The starting design was a 78-residue minibinder modelled with two helices against its target, a DnaJ homologue subfamily C member 28 conserved domain-containing protein from unclassified Chloroflexota. All structures and binding effects were computed rather than measured.

Target: MATTDRIIDEIIKKAMEAGEFDNLPGAGKPIEWKDNPYTPVEWRMVEDLLRKNNLSYPWMDLRKEIENLVLDLTNQVKLLLPLRKAVEDEISNQILQINKKIFDYNLSVPASRLQRRMINIEEILFNIKQEKEKK

Starting design: SPEGNRALKRSLILILLEQRGKKAMLIRMLEDLPPSDEENRQRVRDKIKEVEEIIEVLKELLIEQTAKVEADEAAENQ

The predicted pose of the binder on its target:
Amino acid sequence: MATTDRIIDEIIKKAMEAGEFDNLPGAGKPIEWKDNPYTPVEWRMVEDLLRKNNLSYPWMDLRKEIENLVLDLTNQVKLLLPLRKAVEDEISNQILQINKKIFDYNLSVPASRLQRRMINIEEILFNIKQEKEKK
Amino acid sequence: SPEGNRALKRSLILILLEQRGKKAMLIRMLEDLPPSDEENRQRVRDKIKEVEEIIEVLKELLIEQTAKVEADEAAENQ
Repeated sequence: MATTDRIIDEIIKKAMEAGEFDNLPGAGKPIEWKDNPYTPVEWRMVEDLLRKNNLSYPWMDLRKEIENLVLDLTNQVKLLLPLRKAVEDEISNQILQINKKIFDYNLSVPASRLQRRMINIEEILFNIKQEKEKK
Repeated sequence: SPEGNRALKRSLILILLEQRGKKAMLIRMLEDLPPSDEENRQRVRDKIKEVEEIIEVLKELLIEQTAKVEADEAAENQ
């Protein structure tokens, strides 16, 4: 008796033996969050099929939201330098809330290499310093 | 088109393989979370279940798409 998994494994095995994945764009390269490993057409087609089955795959929207929040926090910290103790607790709370969203995003990504590192105040201050040095 | 059908089949295989890897990643995250952190453990369990559902849908789609590619190949060999 053949199971679905045996059928699937045979399909995948045959495709790999035929070399269908040897020369795909991005093969052997690190994946960055901005670099979708699928073409926009292929991703949209699969996403549409998943939606028809009441599933969603919103990780790119979540990542964009997170990067906007990090940028907004970075700009807020820049305006408040040098940081006084009275504002440090609020900044720490915002970092905590962003890191909660990063955790949720990391659950949603299709691969470990698309995960985003948690943020901290030292990273934000370093990035502000690097931006000033580029001027 | 026959080229489009083959491209979709390859994409379904890639996405299915990455979803299988994601499931393994989530299982490891669950094993690494403290037993006392039930809130996050439940979030991870819920995500594992979602990924399992996606995997089952992708399997069905891949079988269907493989049949389309094989029909294209049979027609080309006539």

Binder helix 1 lay against target I12, F21 and V46, and its K22 hydrogen-bonded to the target backbone at L107, S108 and V109. Helix 2 ran from target F103 and L107, past L55, to I7, I8 and I11. This was the initial working design, the best so far, on which each mutant was built and against which it was compared.

With L17I+N40T in place, predicted binding was about the same as for the working design. Isoleucine kept the leucine's hydrophobic contact with target I12, while T40 lost the asparagine's contact with target F103, which thus seemed dispensable.

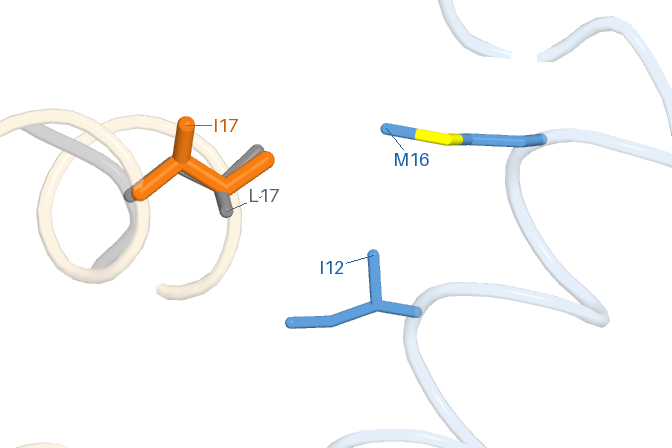
L17I beside target I12 and M16, with the old side chain gray, the new one orange and target residues blue. Here and below, any dashes link polar atoms that lie close in one sampled model; only those that persist from model to model count as bonds in the text.

For I54V+L61K, predicted binding persisted essentially unchanged. The smaller V54 still reached target L55 and added N53. K61 no longer rested on target L49, suggesting that the leucine's contact had contributed little.

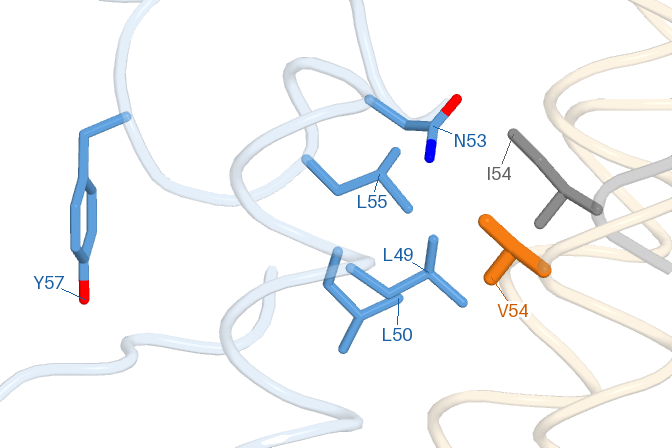
I54V with target L49, L50, N53, L55 and Y57.

The modelled interaction with the R10Y+E18Q mutant was largely unaffected, although the pose shifted. Y10 kept target E20 and F21 and added A15. The uncharged Q18 gave up the glutamate's hydrogen bond to target Y38 and salt bridge to R113, bonding instead to the P110 backbone.

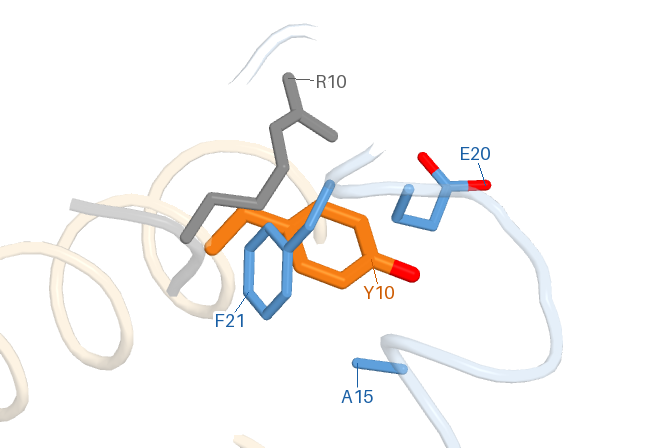
R10Y with target A15, E20 and F21.

With K22I+I63N in place, predicted binding was weaker. The complex could not be modelled reliably, so the new contacts were unknown. An isoleucine side chain cannot donate the lysine's hydrogen bonds, and asparagine is a polar substitute beside target I7 and I8, so either mutation could have been responsible.

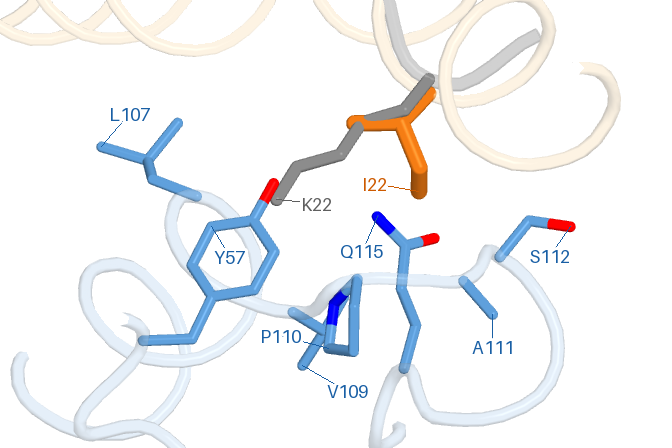
K22I with target Y57, L107, V109 and P110.

Q19V+M25A left predicted binding roughly level. V19 exchanged a hydrogen bond to target Y57 for nonpolar contact with W43. A25 only grazed target S112, whereas methionine had reached both S112 and Q115, so a long side chain appeared unnecessary there.

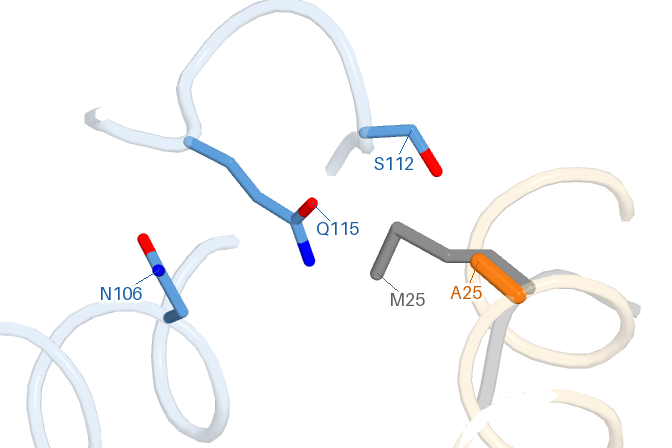
M25A with target N106, S112 and Q115.

The A7K+E18T mutant likewise showed little change in its computed interaction. Binder position 7 went from a marginal contact with target E42 to no persistent partner. T18 lay against target P110 in place of Y38 and R113, again suggesting that the glutamate's polar bonds were replaceable.

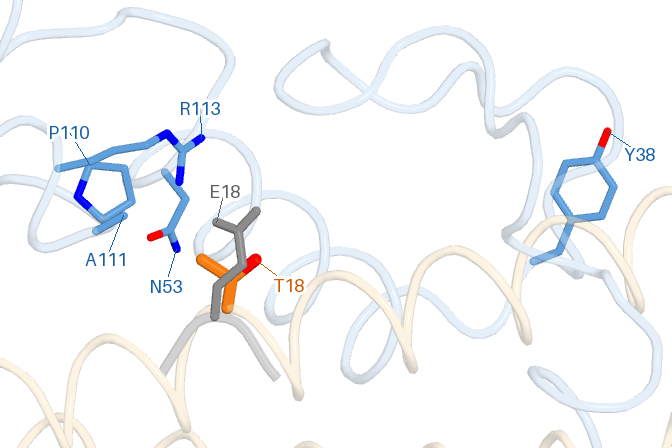
E18T with target Y38, P110 and R113.

With A7V+L61R in place, predicted binding was about the same. V7 gained a hydrophobic contact with target M45, and R61 retained L49, presumably through its aliphatic stem. Like the earlier mutants, it was not carried forward.

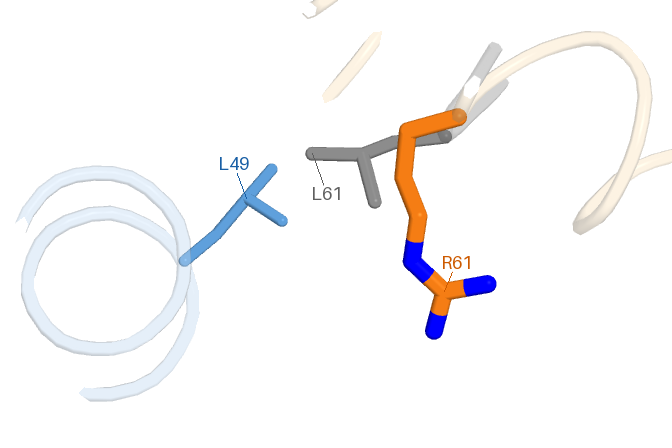
L61R beside target L49.

For E18F+K22F, predicted binding deteriorated, and no dependable placement of the binder emerged. Both phenylalanines removed hydrogen-bonding groups and put rigid rings on the same helical face, but their separate effects could not be resolved.

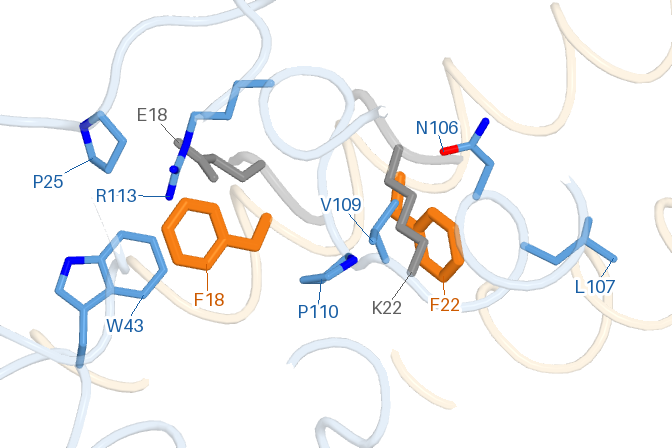
K22F and E18F with target W43, L107, V109, P110 and R113.

The modelled interaction with the E18M+K22H mutant benefited. M18 traded the polar bonds to target Y38 and R113 for nonpolar contact with W43 and P110. H22 kept the hydrogen bonds to the target backbone at L107 and V109, lost that at S108, and both touched and hydrogen-bonded to Y57. A compact polar ring may have suited this site by linking the loop to Y57, although the gain belonged to the pair. This mutant became the working design.

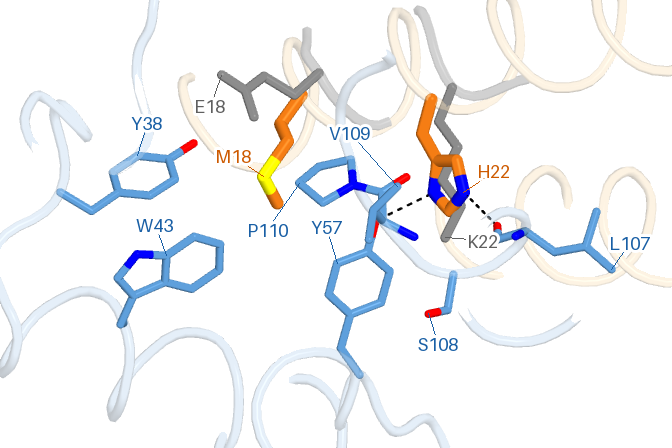
K22H and E18M with target W43, Y57, L107, V109 and P110.

With G21A+H22I in place, predicted binding was weaker than for the new working design. A21 reached target W33, where glycine had only brushed P110. I22 stayed against target V109 and P110 but lost Y57 and all the histidine's hydrogen bonds, a plausible cause of the decline.

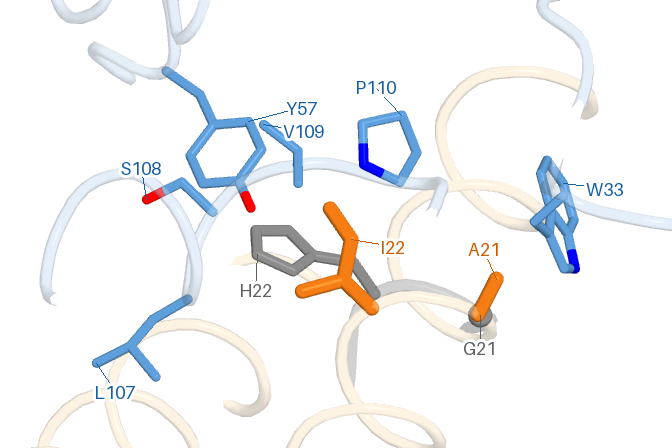
H22I and G21A with target W33, Y57, V109 and P110.

L16V+H22W also lowered predicted binding. Binder position 16 remained at the margin of target I8 and I12. W22 covered target S108, V109 and P110 but reproduced none of the histidine's hydrogen bonds, perhaps because the larger ring could not position its donor. Binder L26 also lost target L107.

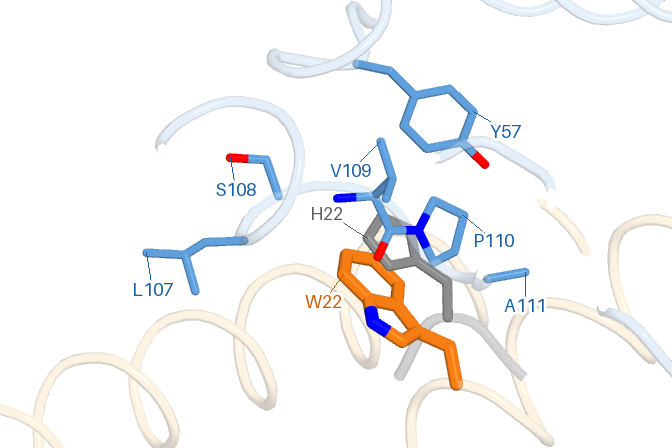
H22W with target Y57, L107, S108, V109 and P110.

The computed interaction with the R10M+H22F mutant suffered greatly. Binder R10 had rested on target F21 and H22 had bonded to the target loop, but the mutant's structure was too uncertain to show what replaced these contacts. The result fitted a need for hydrogen bonding at position 22 without excluding a cost from R10M.

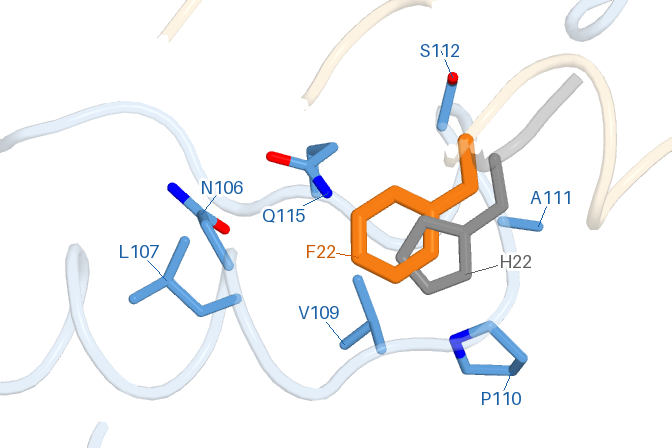
H22F with target L107, V109, P110 and S112.

With E50R+L62F in place, predicted binding was far weaker. Neither residue at binder position 50 engaged the target consistently, and F62 met target I8 and I11 as leucine had. Elsewhere, binder M18 lost target W43, H22 lost its close fit against Y57, and R43 lost its salt bridge to D104. The contacts at the mutated sites did not explain so large a drop.

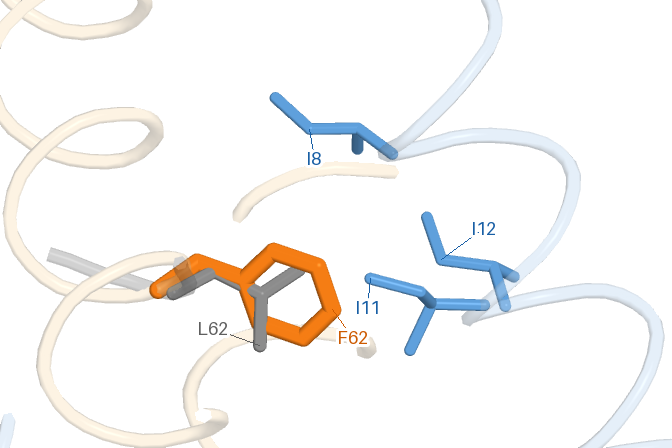
L62F with target I8, I11 and I12.

For Q19L+T66H, predicted binding improved. L19 settled against target Y57, which glutamine had only skimmed in the working design, and H66 kept the threonine's contact with target I11. Better nonpolar cover of the tyrosine ring was a possible reason, though neither mutation was tested alone. Both were carried into the working design.

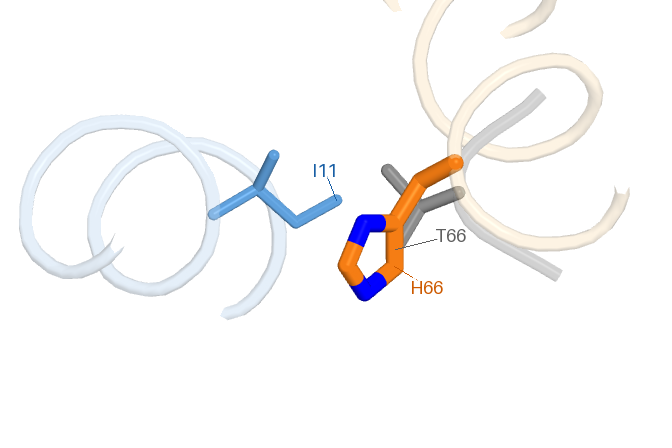
T66H beside target I11.

The modelled interaction with the M25F+L61M mutant suffered. F25 lost the methionine's contacts with target V109, A111 and S112, and binder H22 no longer sat closely against V109, whereas M61 drew nearer to target L49 and N53. Since alanine had been tolerated at position 25, the rigid ring may have disturbed the neighbouring fit.

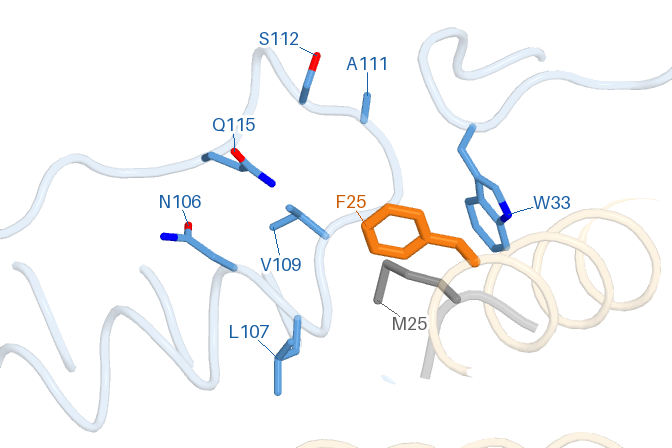
M25F with target V109, A111, S112 and Q115.

With S11V+H22F in place, predicted binding was weaker. V11 lost the serine's faint contacts with target E42 and V46. F22 lay against target L107, V109 and P110 without hydrogen bonds, and both it and binder L19 were disengaged from Y57. An aromatic ring alone apparently could not stand in for histidine.

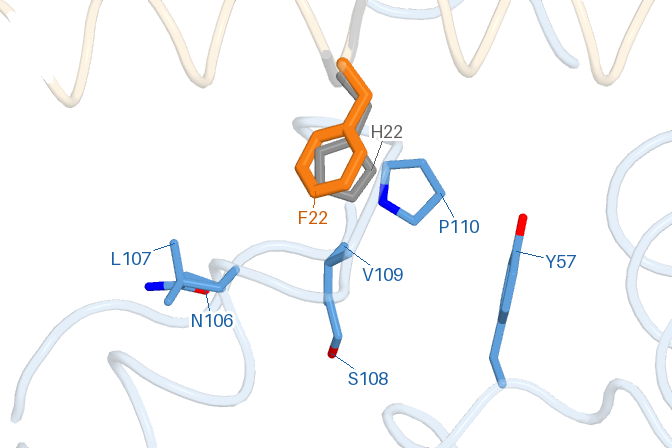
H22F with target Y57, L107, V109 and P110.

For I15M+L61Y, predicted binding improved. Position 15 lost a backbone hydrogen bond to target Y38, but the longer, flexible methionine kept V46 and extended to W43 and Y57. Y61 lay against target L49 and hydrogen-bonded to N53, both of which leucine had scarcely reached. Either or both of these closer fits could have produced the gain, and the pair was retained.

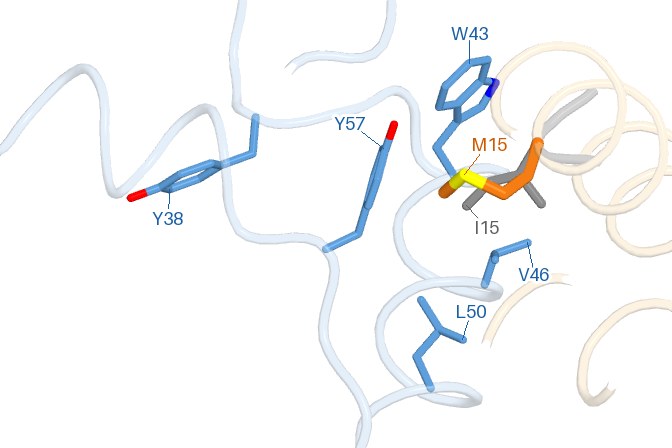
I15M with target Y38, W43, V46 and Y57.

The best design overall was therefore I15M+E18M+Q19L+K22H+L61Y+T66H. Its interface was modelled with confidence, and its predicted binding was far stronger than that of the starting design.

Final design: SPEGNRALKRSLILMLLMLRGHKAMLIRMLEDLPPSDEENRQRVRDKIKEVEEIIEVLKEYLIEQHAKVEADEAAENQ

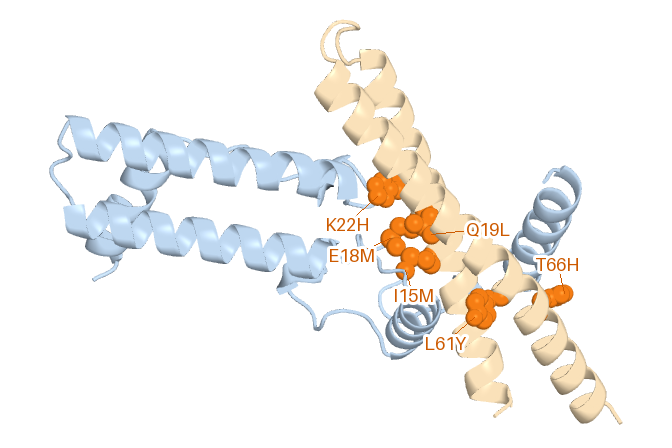
The final complex, with the target pale blue, the binder pale orange and side chains that differ from the start as orange spheres.

Taken together, the predictions favored a compact hydrogen-bonding side chain at binder position 22, with histidine linking target Y57 to the backbone of L107 and V109. Every mutant with isoleucine, phenylalanine or tryptophan there fared worse, although each carried a second mutation. Nearby, they favored flexible nonpolar residues, namely M15, M18 and L19, against the target surface formed by W33, W43, V46, Y57 and P110. At binder position 61, tyrosine offered both a ring for target L49 and a hydroxyl for N53.

The rest of the modelled interface was largely hydrophobic. Binder I13, L14 and L17 covered target I12 and F21, binder L62, I63 and H66 covered target I7, I8 and I11, and binder L26, M29 and V44 met target L107. Binder R20, R43 and K59 formed salt bridges with target D9, D104 and D5, respectively. Binder positions 7, 17, 40 and 54 tolerated the substitutions tried, whereas the predictions argued against phenylalanine at 25 or 62, arginine at 50 and asparagine at 63, each seen only as one of a pair.